Side-chain substitutions in a minibinder against a putative levodione reductase

The target, a putative levodione reductase from Pseudomonadota: MPTALVTGAADGIGRATAERLVREGWSVLAADRDADRLEWAAQAGIASLVADISSETDNARMVAHMEARFGGLDALALNAGVTGGGSIDSLSMAAFERVVAINLFGPVLGIKAALPLLRCSKQPAIAITSSTMGLAGYAENWAYCSTKHALIGLVRALARELGCEGIRINALCPGPTRTGMTRAMEAVAPEHFAMLTQKVPLQRWADPDEMAAVIAFLVSPAASYVTGHAMVADGGAMVGTGLVGPRTATAPAIPLEIQT

The starting design, a minibinder of 78 residues: SRAIKEAIELFLEQAESHKHLDPDSKVYKDYSAVAEIVDKYLKTKDEKDPPYTEKEVLRPIFKVLYDHNPAVLLSLNN

Structure prediction before any mutation:
């Protein structure tokens, strides 16, 4: 039975990944720093652990738990992250350091801690959740963008180091995804939600399980020749220039002869 | 209710980023108006007959975030 550690698993993509991997026959440990938000795992009979990914000690504890409970580690899904919005004029260096510690330092610590067990796996793989902001810049999000870009570099470099050992490492770059907060936005501010949605060629936000499906593929044997890759799953949002939006479903489909 | 707690935390983070702007600017005024709503909600939510529903707090939060940093709404994957 393949084994996986999923970080940032309290909600959103991380929870969906843990749930999906269990449905696909994996033994999964769901890790998050927020104990209250891991309650779903206990109710679902999925192993969980409260851990801070920016802590070297906590990364060691997560890996020790994988060994003790499941006897090894085949897939590392590093999904934990925080936002870090603010302009270059306003965002403090302390705030930037916190975003770096979680979004970049955390994945590095996780990989360093997990490597001994991954080296014992017959099918070792790492998936890191980056973002479309790992491939493009967004105003007032320079700290977040910087860390998500850095993960692409990390994935590329480590693919070239670890490939000879059969260890694969890839990034998922998700686009707009329906989570607890963005579902709340859809419910209470639908006009603003629709304005964002219109910029996505598929004209909808992804379900978290659609991102989980990509992560599950990337860590599975089906992806045996995929490594060092930044896999974008964004409904087509990034393939345009940004100057002209995609065709939308809100345009009149038939310019009737009514007033021409 | 978890969505309201998370939205308030995000709003407060964004509002802190803008606290040093010109008080006469649209951005400062927009965040200040929402901050008053959030403050009143937090002070009154446990009362018998609170003046704000969760929707009445969430909607202004999402509007101010959309108006001034819509990209932050696209990064919410957890």

Every structure and effect described here comes from a computational prediction, not from measurement.

The binder meets the site mainly through three helices. Helix 1 runs from the target's Arg37, past Met181, to the loop bearing Thr83, Gly85 and Ser90. Helix 3 lies on a largely nonpolar target surface formed by Met181, Ala184, Met185, Val188, His192, Met195 and Leu196. Helix 4 and the tail that follows reach in among the target's Tyr138, Tyr144, Pro176, Trp205 and Ile13. Each step starts from the best design so far and is compared with it.

Step 1. K29Q replaces a lysine in binder helix 2 that has no lasting contact with the target. The substitution is predicted to be neutral and is not kept. Gln29 does not engage the target either, which probably explains why losing the charge matters so little.

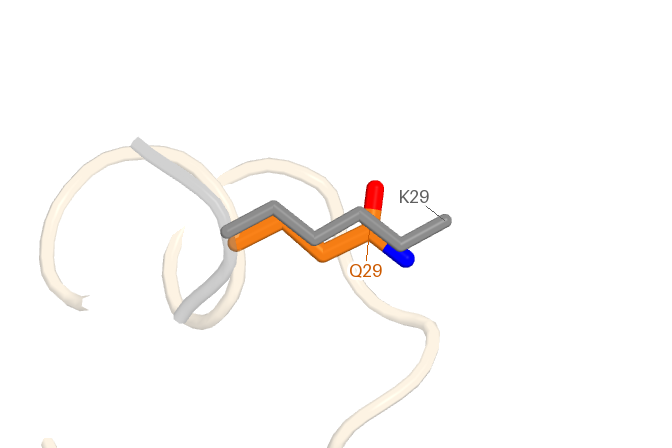
K29Q, with the old side chain in gray and the new one in orange; target residues, blue in the close-ups, are too distant to appear here. Here and below, any dashes link polar atoms that lie close in one sampled model; some don't hold up in repeat predictions, and the text doesn't count them.

Step 2. S17N and L58F are made together. Ser17, in binder helix 1, hydrogen-bonds to the target's Gly85 backbone and, through its own backbone, to Ser90; Leu58, in helix 3, rests on target Val188. The pair scores level with the starting design, which stays. Asn17 keeps both bonds and adds target Leu91, while Phe58 adds target Ala184. Contacts shift elsewhere too, with binder Phe62 losing Ala184, so gains and losses may cancel.

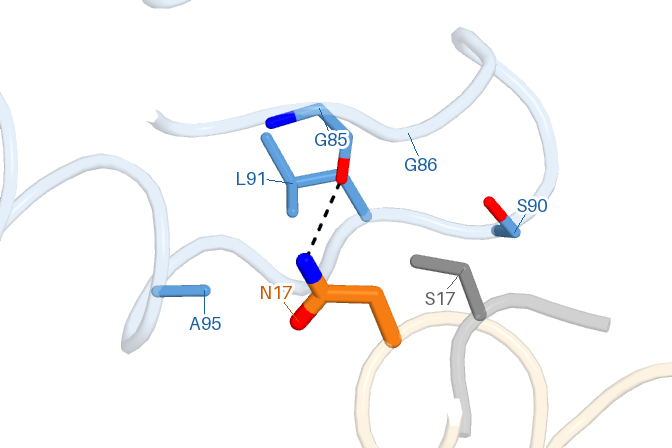
S17N beside target Gly85, Gly86, Ser90, Leu91 and Ala95.

Step 3. R2V removes a helix 1 arginine that sits close to the like charge of target Arg37. Predicted binding is essentially unchanged, and the substitution is set aside. Val2 packs against Arg37, but relieving the repulsion with a small nonpolar group is apparently not enough to matter.

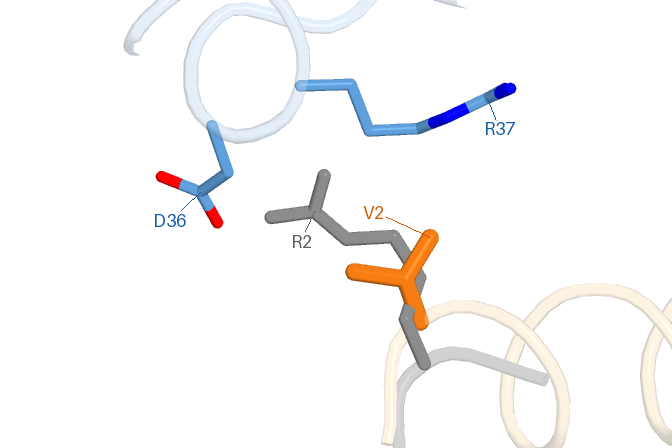
R2V beside target Asp36 and Arg37.

Step 4. R2Y and E6D alter neighboring turns of helix 1. Binder Arg2 lies near target Arg37, while Glu6 forms a salt bridge with that arginine, touches target Met181 and approaches the like charge of target Asp11. The calculation favors the pair, and both are carried forward. Tyr2 lies against Arg37, and the shorter Asp6 keeps the salt bridge and the Met181 contact without crowding Asp11. Relief of two repulsions, plus an aromatic ring beside a guanidinium group, could explain the gain, though neither substitution is isolated. Elsewhere, binder Gln14 gains a hydrogen bond to the target's Gly85 backbone, binder Glu13 loses one to target Thr83, and binder Lys5 comes near Arg37.

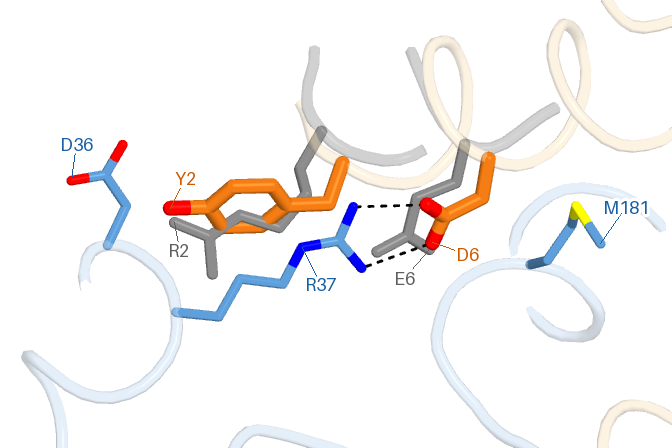
E6D and R2Y with target Asp36, Arg37 and Met181.

Step 5. L10I, K55S and A71L fall in helices 1, 3 and 4, where the old side chains touch the target's Met181, Val188 and Tyr138, respectively. The combination is predicted to weaken binding greatly and is dropped. Ile10 and Leu71 keep their partners, but Ser55 hardly reaches Val188. The binder also loses the Gln14 hydrogen bond and the salt bridge from Arg59 to target Glu191. Branching at position 10 or bulk at 71 might disturb the fit, but the contacts do not readily explain so large a loss.

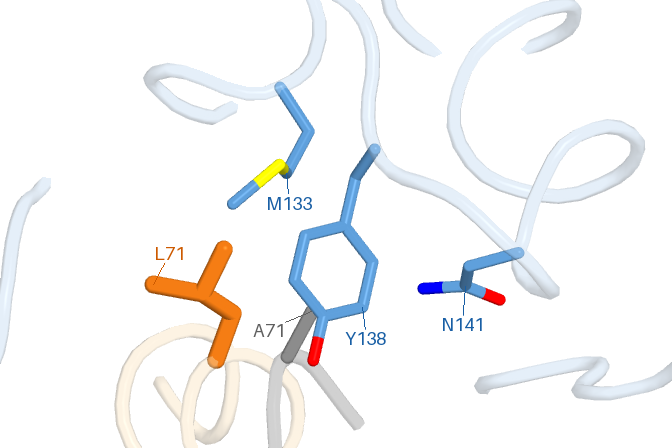
A71L among target Met133, Tyr138 and Asn141.

Step 6. R59K exchanges the helix 3 arginine that pairs with target Glu191 and hydrogen-bonds to the backbone of target Val188. The calculation is indifferent, so arginine stays. Lys59 makes neither interaction and only grazes Val188. These polar links seem to contribute little, perhaps because water competes for them.

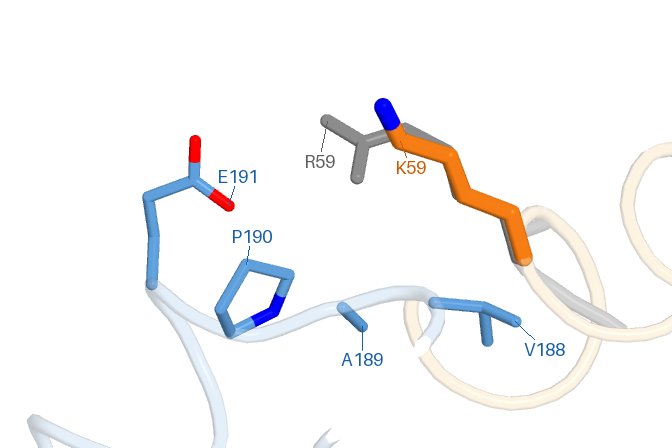
R59K near target Val188, Ala189, Pro190 and Glu191.

Step 7. K55E reverses the charge of a helix 3 residue lying against target Val188. It scores about the same as the best design so far and is not adopted. Glu55 still rests on Val188, suggesting that this contact uses the methylene groups common to both side chains, whatever the charge at the tip.

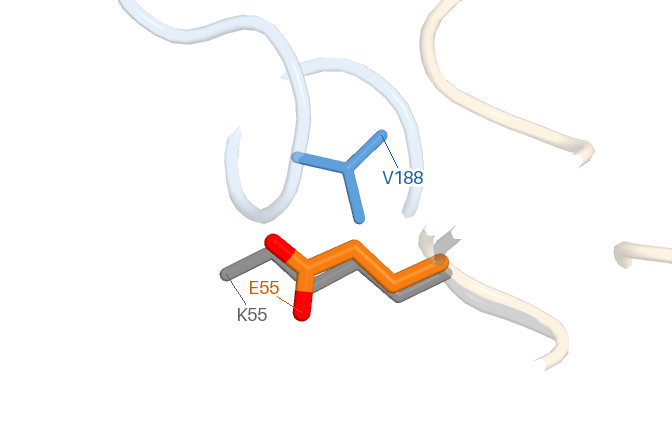
K55E next to target Val188.

Step 8. A3G is combined with K55E. Ala3, in binder helix 1, lightly brushes the target's Gly180, Met181 and Ala184, and binder Lys55 leans on target Val188. This pair is disfavored by the calculation and discarded. Glu55 holds its contact, Gly3 no longer reaches Ala184, and the binder's Arg59 salt bridge disappears as its Lys5 gains one with target Asp34. Since K55E alone is neutral, glycine is the likelier cause, plausibly because it destabilizes the helix and removes a methyl group facing the target.

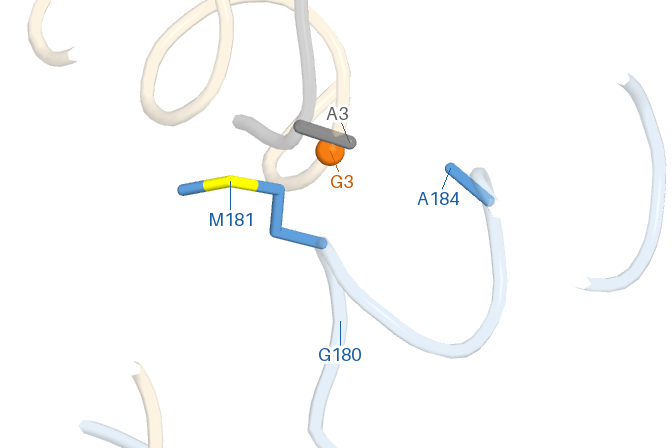
A3G opposite target Gly180, Met181 and Ala184.

Step 9. A3V and A7E enlarge two helix 1 alanines, the first skimming the target's Gly180, Met181 and Ala184, the second packed against Met181. The result scores far below the best design so far, and both alanines stay. Val3 has no persistent target contact, while Glu7 still meets Met181. The helix may lie too close for larger side chains, or a carboxylate may be costly against methionine; the two effects cannot be separated here.

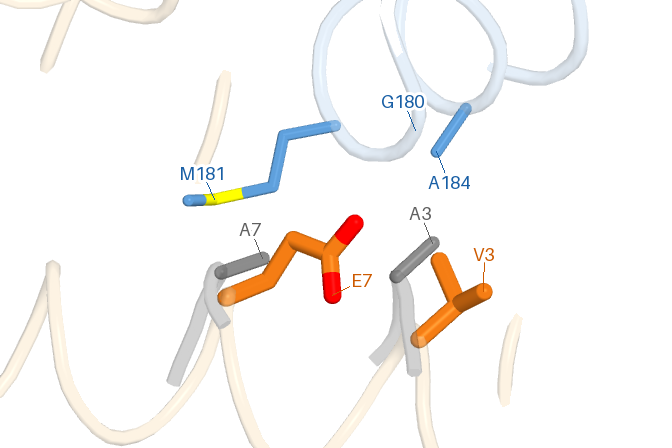
A7E and A3V with target Gly180, Met181 and Ala184.

Step 10. K63P puts proline into helix 3, replacing a lysine that contacts target His192. The predicted effect is neutral, and the proline is not retained. Pro63 touches target Ala189 as well as His192, and binder Asn78 gains a backbone hydrogen bond to target Ile13. These additions may offset the polar contacts lost by the binder's Arg59 and Leu76.

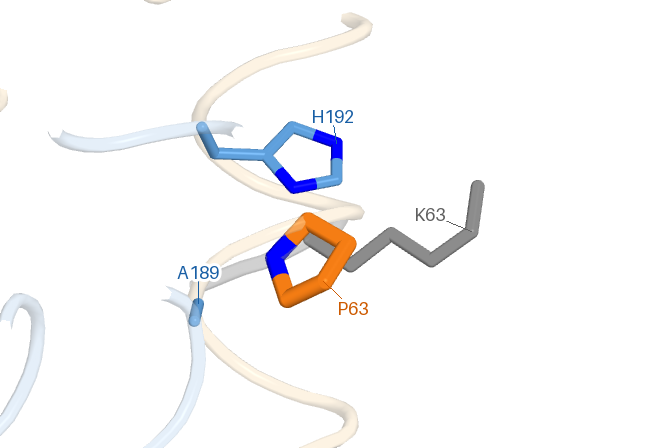
K63P against target Ala189 and His192.

Step 11. D6I, R59Y and V72A come together. Binder Asp6 pairs with target Arg37 and touches Met181, binder Arg59 bonds to target Val188 and Glu191, and Val72 in helix 4 just reaches target Thr83 and Asn141. The set is predicted to be deleterious and is left behind. Ile6 keeps Met181 but cannot form the salt bridge, Tyr59 trades polar bonds for packing on target Val188, Ala189 and His192, and Ala72 falls short of Thr83. The lost Arg37 pairing and the smaller residue at 72 are both plausible causes, though neither is tested alone.

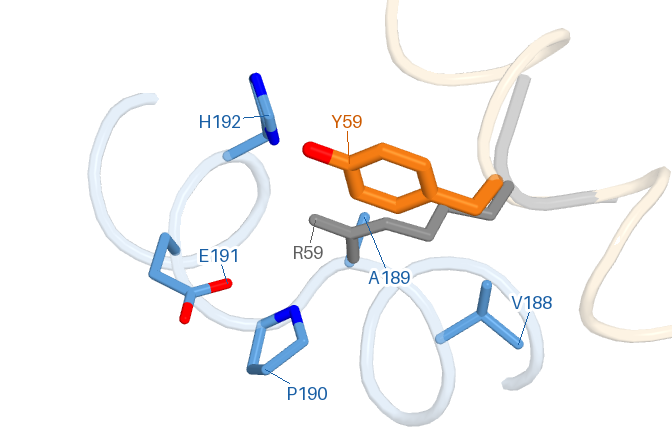
R59Y alongside target Val188, Ala189, Glu191 and His192.

Step 12. N69H changes the binder loop before helix 4, where Asn69 hydrogen-bonds to the target's Asn141 and Glu140 backbone. The calculation shows no clear preference, and asparagine remains. His69 lies against Glu140 and hydrogen-bonds to it but gives up the Asn141 bond, so one polar arrangement seems to stand in for another.

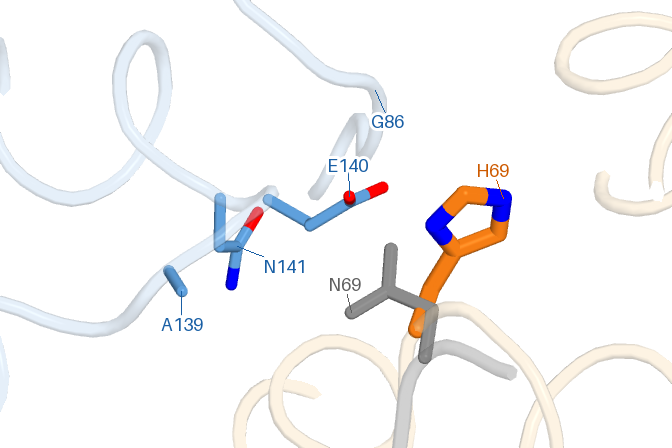
N69H with target Gly86, Ala139, Glu140 and Asn141.

Step 13. A71E and L74N make two helix 4 positions polar. Ala71 touches target Tyr138, and Leu74 nestles against target Pro176 and Trp205. Together they are predicted to weaken binding, and neither is kept. Glu71 still contacts Tyr138, but Asn74 makes only glancing contact with the leucine's partners. Lost hydrophobic packing is a likely reason, although the new charge at 71 may contribute.

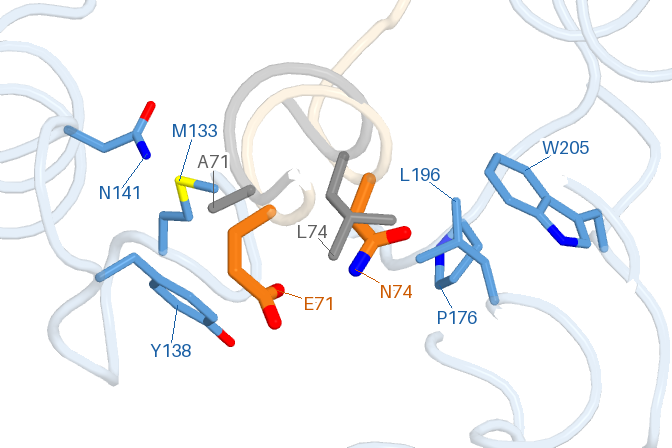
L74N and A71E among target residues including Tyr138, Pro176, Leu196 and Trp205.

Step 14. V72L lengthens the helix 4 residue that only skims target Thr83 and Asn141. The substitution is predicted to be beneficial and joins the best design so far. Leu72 now packs against Thr83, with no other contacts gained or lost. The extra reach probably fills a gap, and leucine's greater helix propensity may help.

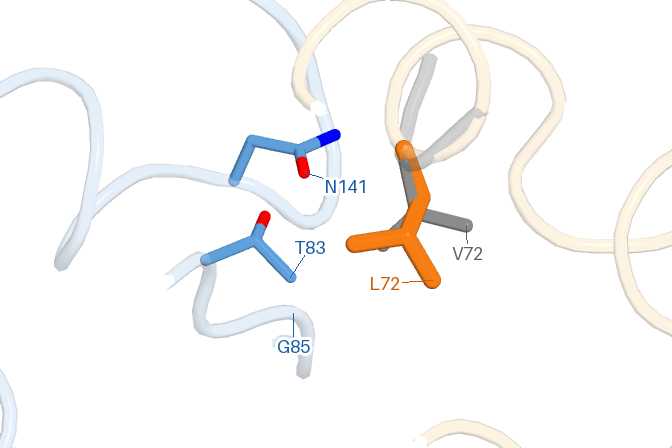
V72L beside target Thr83, Gly85 and Asn141.

Step 15. S17V, K63T and N77H span helix 1, helix 3 and the tail. At this point binder Ser17 rests on target Ser90 and binder Lys63 on target His192, while Asn77 sits loosely among the target's Ile13, Pro174, Gly175, Thr177 and Thr179. The trio scores above the best design so far and is carried forward. Val17 contacts both Ser90 and target Leu91, Thr63 largely lets go of His192, and His77 packs against Ile13 and Pro174, with a main-chain hydrogen bond to the Ile13 backbone. Closer packing at 77 or 17 could account for the gain, but no single substitution can be credited.

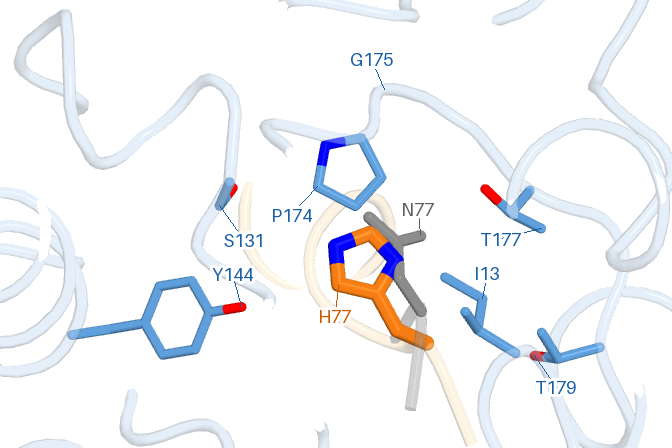
N77H surrounded by target residues including Ile13, Tyr144, Pro174 and Thr179.

Step 16. E13A trims a helix 1 glutamate that by now has no stable contact with the target. Predicted binding holds steady, and the substitution is not taken up. Ala13 makes no contact either, so this side chain appears dispensable; new packing by binder Leu21 and Ser75 brings no evident advantage.

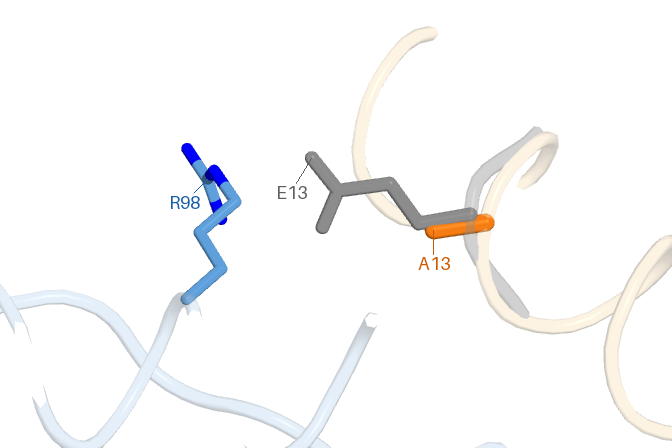
E13A with target Arg98.

The best design overall comes from step 15 and carries R2Y, E6D, S17V, K63T, V72L and N77H. It scores far above the starting design, and its interface is predicted with confidence.

Its sequence: SYAIKDAIELFLEQAEVHKHLDPDSKVYKDYSAVAEIVDKYLKTKDEKDPPYTEKEVLRPIFTVLYDHNPALLLSLHN

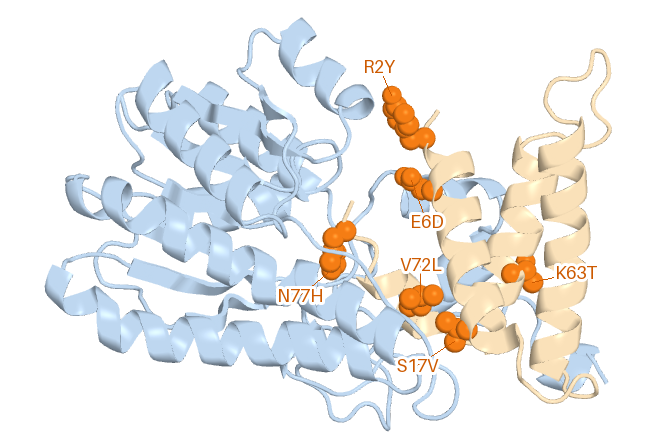
The final complex, with the target in pale blue, the binder in pale orange and the side chains that differ from the start as orange spheres.

For this target, the predictions favor a broad nonpolar interface bordered by polar contacts. Binder Leu10, Phe62, Tyr66, Leu73 and Leu76 cover the target surface around Met181, Met185 and Leu196, although most of these positions are never varied. Helix 4 does best with leucine at 72, reaching target Thr83, and with a hydrophobic residue at 74, against target Pro176 and Trp205. Within the combinations tried, the calculation favors tyrosine at 2 with a short acidic residue at 6 around target Arg37, and valine at 17 with histidine at 77, packing on target Leu91 and Ile13, respectively.

Binder positions 13, 29, 55, 59, 63 and 69 each tolerate a single substitution with no predicted benefit. The changes to avoid, all judged in combination, are replacing the small alanines at 3, 7 and 71, making position 74 polar, and removing the acid at 6 while shrinking the side chain at 72.